# Side-chain substitutions in a minibinder against a phosphotransferase IIB component

The target is the oligo-beta-mannoside-specific phosphotransferase enzyme IIB component.

Target sequence: MKKLLICCLFGETAGILAKRMQKIADAQDLDLLISAVGIENYPSVAPAYDCVLVAPHIQYKINEFTHALNHHQEIAVIESLPYASFDGEKVLKFAIAHMPQSLF

Starting binder sequence: MSRETALLAMEAKLSLMEAILNNIDGWSKDQKEGSKLLMKELAYNVIGAFESYLADHPENGDIREQYKLLKAALAKKDKYKIAEVFENFVEILQ

A model of the two together, with the target as the first chain:
Amino acid sequence: MKKLLICCLFGETAGILAKRMQKIADAQDLDLLISAVGIENYPSVAPAYDCVLVAPHIQYKINEFTHALNHHQEIAVIESLPYASFDGEKVLKFAIAHMPQSLF
Amino acid sequence: MSRETALLAMEAKLSLMEAILNNIDGWSKDQKEGSKLLMKELAYNVIGAFESYLADHPENGDIREQYKLLKAALAKKDKYKIAEVFENFVEILQ
């Protein structure tokens, strides 16, 4: 099972998006757990995940967030329109493209 | 946080607000529900940043005027005025 973390300001909007993505992932029988966190709790939560997606409105945190990760963890910024429209399908496709295929 | 990083943070939030305002009418009801919550979160965060700056710089009348204009523009969802306030904010702090 692979673990995906979405980070936004407070974890609330990322939580809605993660829930939508989880439904799609489950329907496709993907062995993926999708969770959300806010900036405040990111450092304590992020080490437990394989891939981190950063919401566009906090993309300025990318360097700081990257330095808190291990070499084997992946991190990327979500595009503005998929995030703003809460498009779970596009964001899930983006997330899978950022994970090594050997992990699936 | 450096001045450069603070400006980048503000730009990222305002850009996302503009993306919502430019596109929201074309989205489904379920998408609009999430997007409205995101818009509210962004607006409060940006307003808070202005308030924090003014607490430390109470004499900056130019920024105080832009703060008032931003609140009015957010209440009216006026995307053009919101963009104008950001441009003025950057210019004042240059």
């Amino acid at each position: 099972m692979k673990k995906l973390l979405i980070c936004c300001l407070f974890g609330e909007t990322a939580g809605i998006l993660a829930k939508r993505m989880q439904k799609i992932a489950d329907a496709q029988d993907l062995d993926l757990l999708i969770s959300a966190v806010g900036i405040e709790n990111y450092p304590s939560v992020a080490p437990a995940y394989d891939c981190v997606l950063v919401a566009p409105h906090i993309q300025y945190k990318i360097n700081e967030f990257t330095h808190a990760l291990n070499h084997h963890q992946e991190i990327a910024v979500i595009e503005s329109l998929p995030y703003a429209s809460f498009d779970g399908e596009k964001v899930l496709k983006f997330a899978i493209a950022h994970m090594p295929q050997s992990l699936f | 946080m450096s001045r450069e990083t603070a400006l980048l943070a503000m730009e990222a939030k305002l850009s996302l607000m503009e993306a919502i305002l430019n596109n929201i009418d074309g989205w489904s009801k379920d998408q609009k529900e999430g997007s409205k919550l995101l818009m509210k979160e962004l607006a409060y965060n940006v307003i808070g940043a202005f308030e924090s700056y003014l607490a430390d710089h109470p004499e900056n009348g130019d920024i105080r005027e832009q703060y008032k204009l931003l609140k009015a523009a957010l209440a009216k969802k006026d995307k053009y005025k919101i963009a104008e306030v950001f441009e003025n904010f950057v210019e004042i702090l240059q």

All structures and all changes in binding described here are computational predictions, and none has been checked by measurement.

## The first helix and the adjoining loop

The first candidate carries L16→T, and binding is predicted to hold steady against the starting design, which serves as the reference until a candidate outranks it. In the binder's first helix, L16 rests against target P56, H57 and S80. Threonine keeps only H57 but adds a hydrogen bond to its backbone, while binder A19, I20 and W27 pick up packing on target S80, A84 and L81, respectively. These gains may offset the loss, and leucine stays.

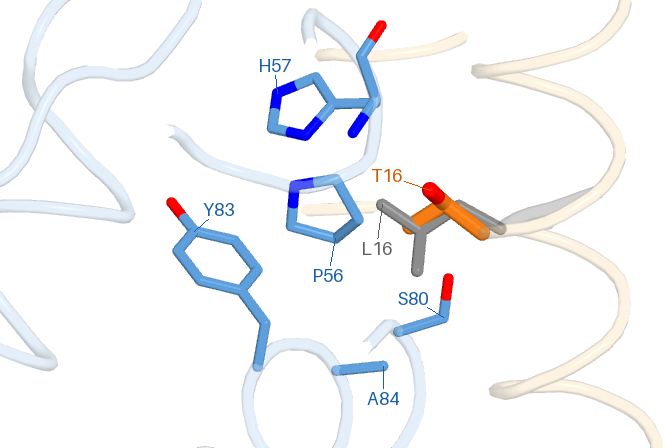
The L16→T swap beside target P56, H57, S80, Y83 and A84, with the old side chain in gray, the new one in orange and target residues in blue. Each close-up shows one of several predicted models, with close polar atoms joined by dashes; only those that persist from model to model count as bonds in the text.

In the binder's loop, W27→S is predicted to be unfavorable for this target. Tryptophan covers target A84 and S85, whereas the serine variant cannot be placed reliably, so its contacts are unknown. A side chain this small plausibly leaves that surface uncovered. The reference keeps W27.

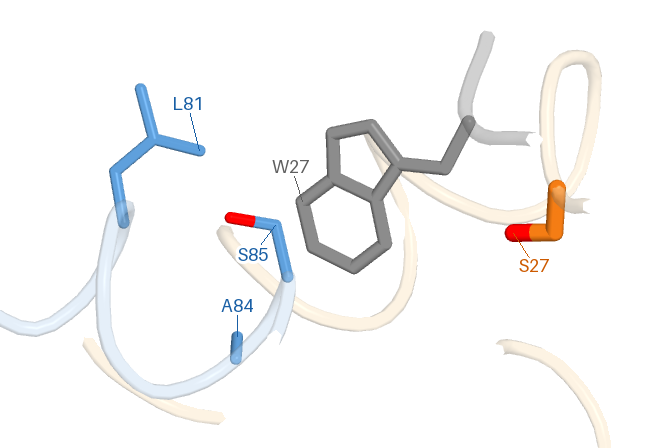
The W27→S swap with target L81, A84 and S85.

The first-helix swap K13→N probably improves binding, according to the prediction. Lysine only grazes target L9, H57 and Y60, while the shorter asparagine forms a hydrogen bond to the backbone of target H57. Binder W27 also gains contact with target L81. A compact amide may suit this backbone site better than a long, flexible, charged side chain. The candidate becomes the reference.

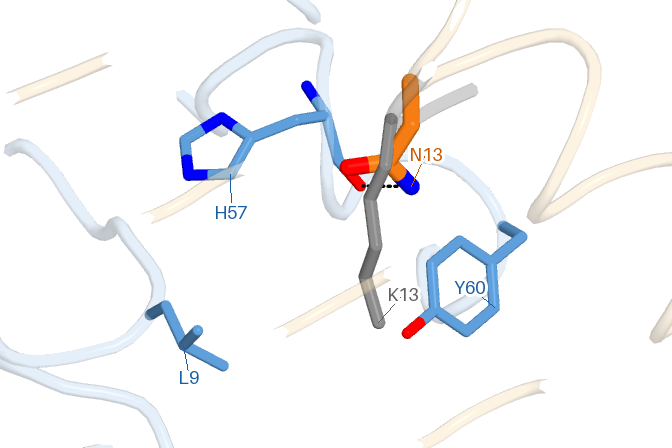
The K13→N swap with target L9, H57 and Y60.

Further along that helix, I20→T yields what is modelled as a likely better binder. Both side chains merely brush target A84, and elsewhere binder W27 loses contact with target L81, as does binder L37 with target E12. The contacts do not explain the gain. T20 is carried forward alongside N13.

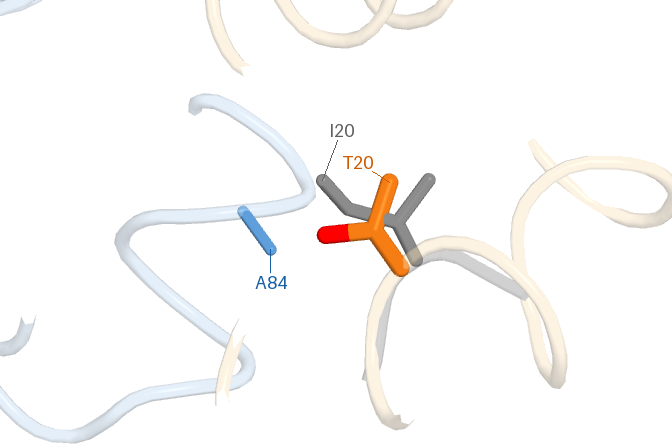
The I20→T swap beside target A84.

## The second helix and the preceding loop

With Q31→A, early in the binder's second helix, predicted binding deteriorates relative to the reference. Glutamine lies against target S85 and hydrogen-bonds to its backbone; alanine keeps the contact but cannot make the bond. That loss is the likely cost, even though binder E41 gains a hydrogen bond to the backbone of target F10. Q31 is retained.

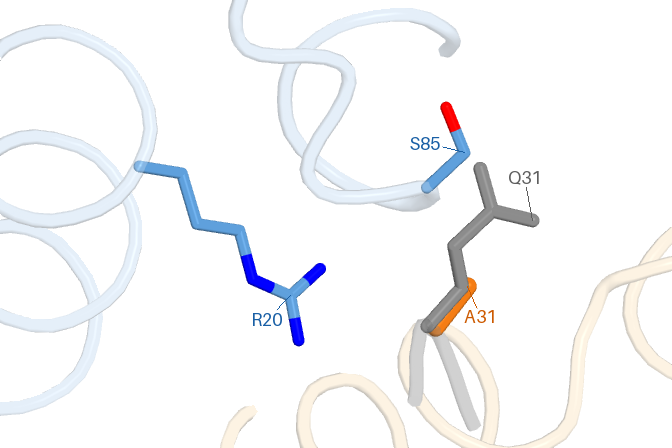
The Q31→A swap with target R20 and S85.

The computed effect of E41→F, in the same helix, is strongly unfavorable. Glutamate fits against target L9, F10 and H57, with hydrogen bonds to the L9 backbone and to target T13 and H57. Phenylalanine lies against target F10, E12 and T13, but its ring can replace none of these bonds. Binder N13 and S35 also lose their bonds to the backbone of target H57 and A84, respectively, suggesting a wider disturbance. The swap is not kept.

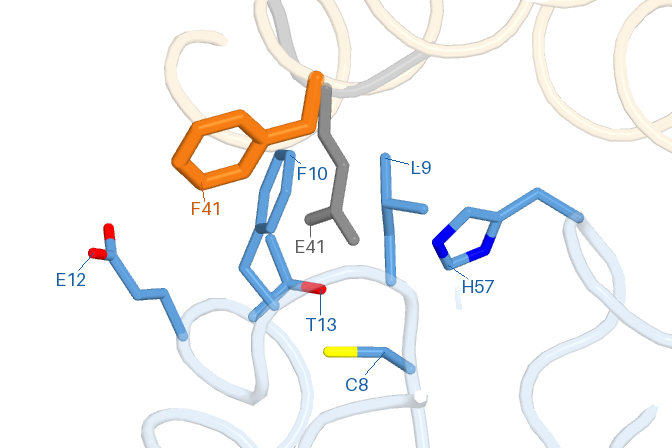
The E41→F swap among target C8, L9, F10, E12, T13 and H57.

Made together, N45→D and F89→A are expected to improve binding. In the second helix, N45 touches target L9 and hydrogen-bonds to target Y60 and the H57 backbone. Aspartate concentrates on Y60, both bonding to it and packing against it. Position 89, in the binder's fourth helix, has no lasting target contact with either side chain.

Elsewhere, binder A12 and N13 gain packing on target Q59 and H57, respectively, and binder S15 bonds to target S80. Binder N23 and Q31 lose packing on target L81 and S85, and the backbone hydrogen bond between binder D30 and target R20 disappears. The binder may sit a little differently, but neither swap can be credited alone. Both enter the reference.

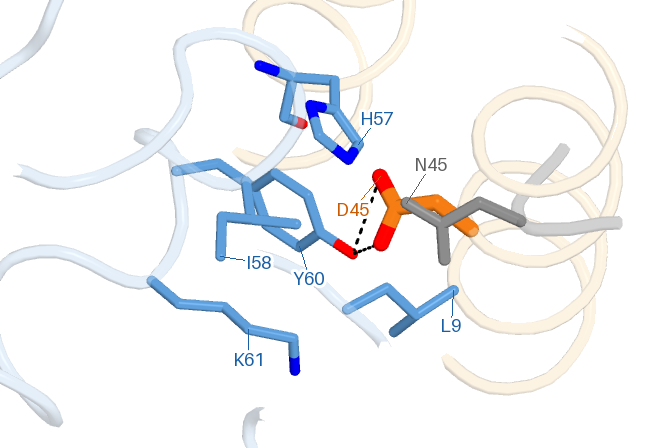
The N45→D swap with target L9, H57, I58, Y60 and K61.

Back in the loop, W27→F gives a probable improvement in modelled binding. Phenylalanine covers target A84 and S85 as tryptophan does, and the only other change is that binder A19 leaves target L81. Read with the serine result, this suggests that the patch suits an aromatic ring, although the contacts do not show why the smaller ring does better. F27 is carried forward.

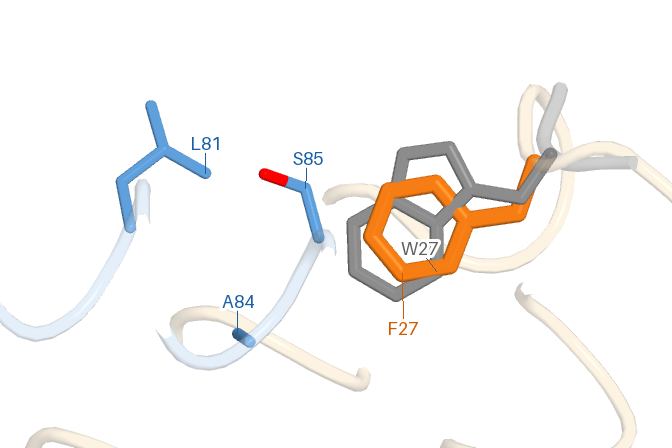
The W27→F swap with target L81, A84 and S85.

With D45→I, binding is predicted to fall below that of the reference. Isoleucine lies against target L9, H57 and Y60 but gives up the hydrogen bond to Y60. Binder A12 and N13 lose their hold on target H57, and binder E41 comes close to the like-charged target E12. New packing, including binder Y44 on target L9, apparently fails to compensate, and D45 stays.

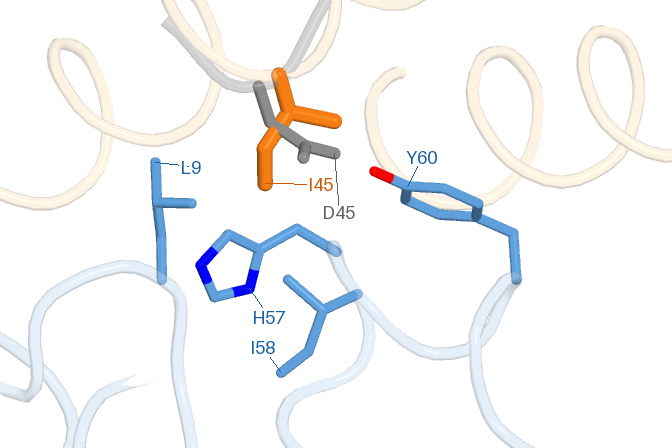
The D45→I swap with target L9, H57, I58 and Y60.

## Across the first and second helices

The first-helix swap M17→A has no appreciable predicted effect on binding. Neither methionine nor alanine makes a persistent contact with the target, and the rest of the interface is unchanged, which probably explains why the shorter side chain is tolerated. The reference keeps M17.

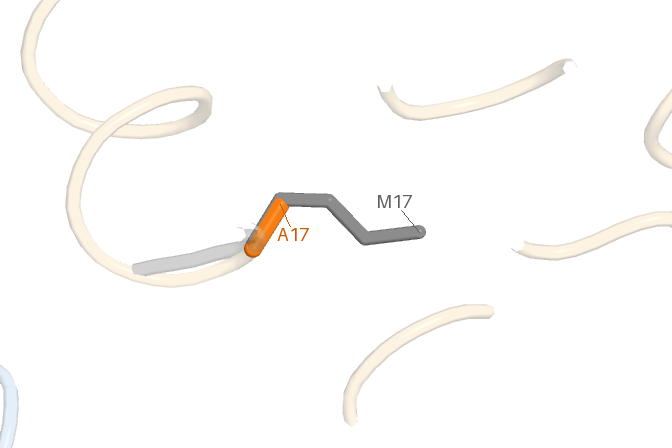
The M17→A swap, with no target residue near enough to be drawn.

The reversal T20→I probably makes no difference to computed binding. Isoleucine settles against target A84, which threonine only skims. Binder L38 gains contact with target F86, while binder E41 loses its bond to the backbone of target F10. Since threonine ranks higher in the earlier comparison, its advantage seems to depend on the surrounding sequence. T20 remains.

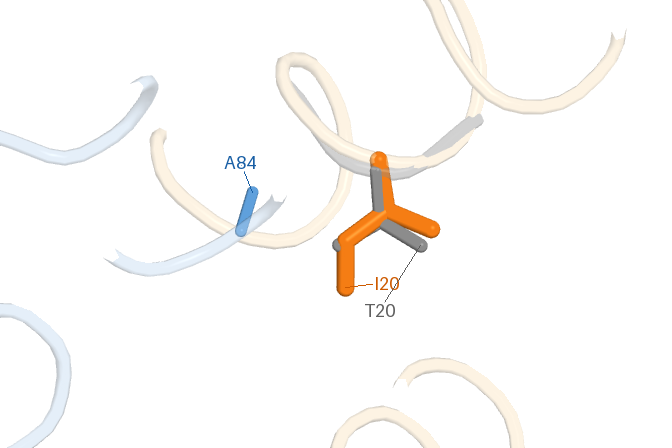
The T20→I swap beside target A84.

The second-helix pair D30→A and L37→K is modelled as a probably neutral change. Binder position 30 scarcely reaches target R20 with either side chain. L37 lies against target E12 and T13, whereas lysine leaves T13, stays against E12 and forms a salt bridge with it. The charge pair may simply balance the lost packing, although the effects of the two swaps cannot be separated. Neither is adopted.

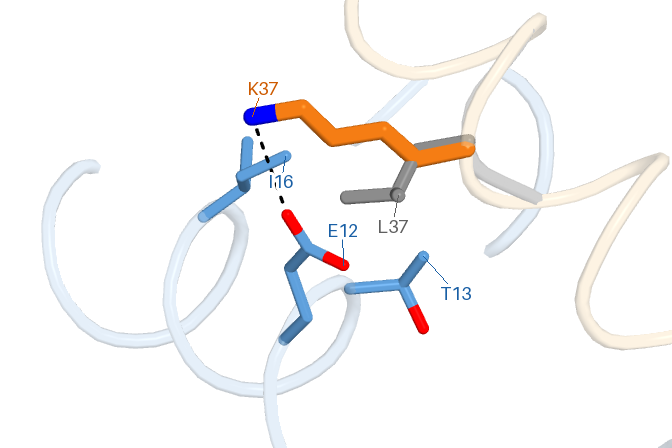
The L37→K swap with target E12, T13 and I16.

## The target-facing side of the second helix

With E41→T, predicted binding deteriorates sharply. In the current reference, glutamate nestles among target C8, L9, F10 and H57 and hydrogen-bonds to the backbone of L9 and F10 and to target T13. Threonine keeps only the packing on L9 and F10. As both a large ring and a short polar side chain fare much worse, the site appears to need the reach of glutamate together with its hydrogen-bond acceptors. E41 stays.

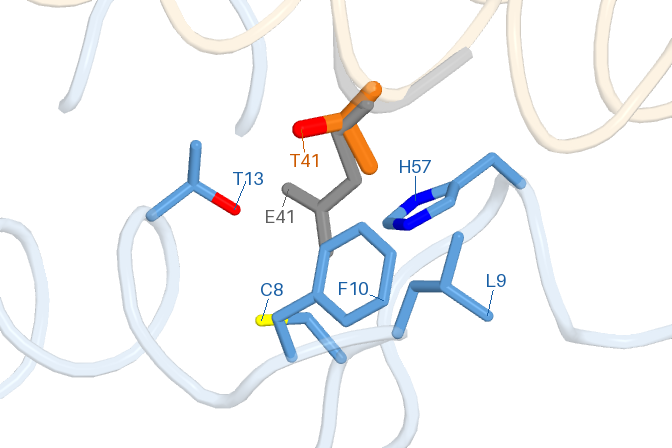
The E41→T swap among target C8, L9, F10, T13 and H57.

Against this target, D45→F is predicted to be highly unfavorable. The ring touches target L9 and Y60 but lacks aspartate's hydrogen bond to Y60. Binder N13 again loses its bond and packing with target H57, and binder A19 trades target S80 for L81. Both hydrophobic replacements thus remove the same polar contacts, and the bulkier ring may be harder to accommodate. The reference is unchanged.

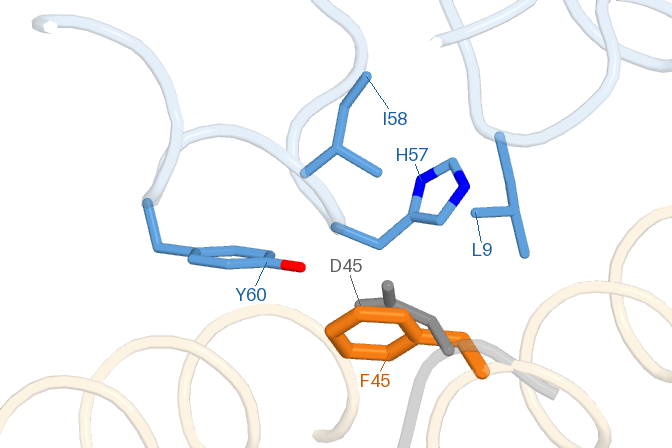
The D45→F swap with target L9, H57, I58 and Y60.

The swap Q31→D is expected to impair binding. Aspartate forms a salt bridge with target R20 in place of glutamine's hydrogen bond to the backbone of target S85. Alanine loses the same bond and also ranks lower, so the bond seems to matter more here than the new charge pair. Q31 is kept.

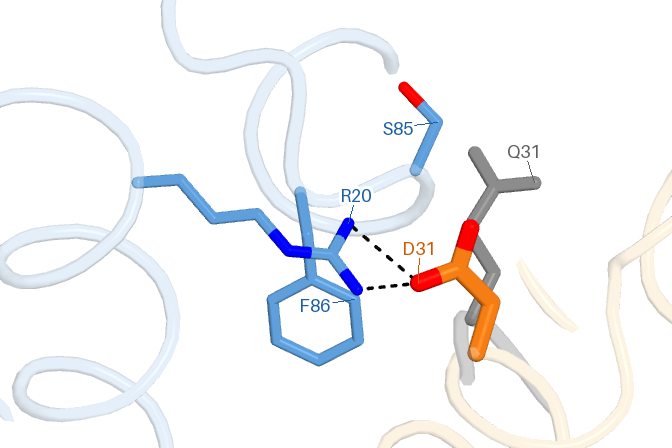
The Q31→D swap with target R20, S85 and F86.

The candidate carrying L38→V is, by prediction, probably a much worse binder. Leucine rests on target T13 and Y83. Valine keeps T13 but meets target F86 instead of Y83, and binder E41 loses its packing on target H57. Shorter and branched nearer the backbone, valine may fill this space poorly, and it is generally less suited to a helix. L38 is retained.

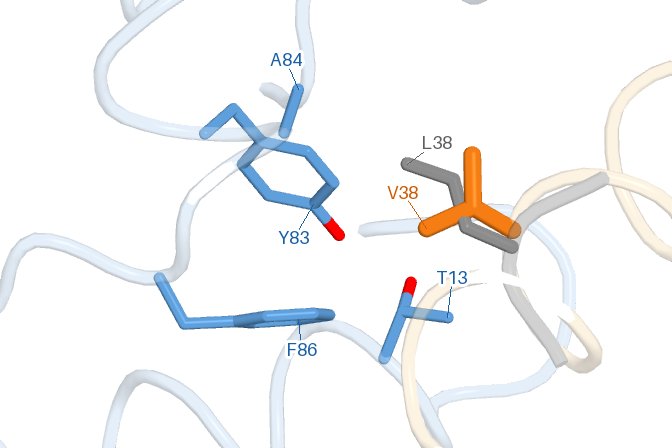
The L38→V swap with target T13, Y83, A84 and F86.

## The interface as a whole

The best design of the series combines K13→N, I20→T, W27→F, N45→D and F89→A. It is predicted to bind far better than the starting design, and its interface is modelled with confidence.

Final binder sequence: MSRETALLAMEANLSLMEATLNNIDGFSKDQKEGSKLLMKELAYDVIGAFESYLADHPENGDIREQYKLLKAALAKKDKYKIAEVFENAVEILQ

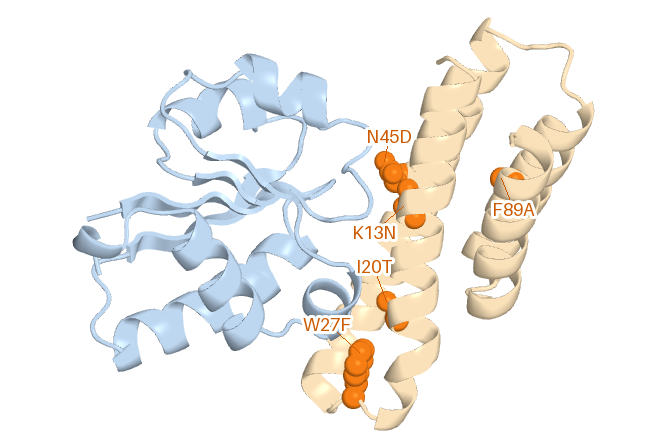
The whole final complex, with the target in pale blue, the binder in pale orange and the side chains that differ from the start as orange spheres.

The predictions favor a second helix with glutamate at binder position 41, bonding to target T13 and the backbone of L9 and F10, and leucine at 38, against target T13 and Y83. At binder position 45 they favor a small polar partner for target Y60, here aspartate, although its advantage over asparagine is seen only together with F89→A. Around these, the preferred binder residues are asparagine at 13 for the backbone of target H57, glutamine at 31 for the backbone of target S85, and an aromatic ring at 27, best as phenylalanine, over target A84 and S85.

Binder positions 16, 17, 30 and 37 tolerate the swaps tried, and the preference at 20 appears to depend on context. The changes to avoid, on these predictions, are phenylalanine or threonine at 41, valine at 38, hydrophobic side chains at 45, serine at 27, and replacements at 31 that give up the backbone hydrogen bond, even in exchange for a salt bridge.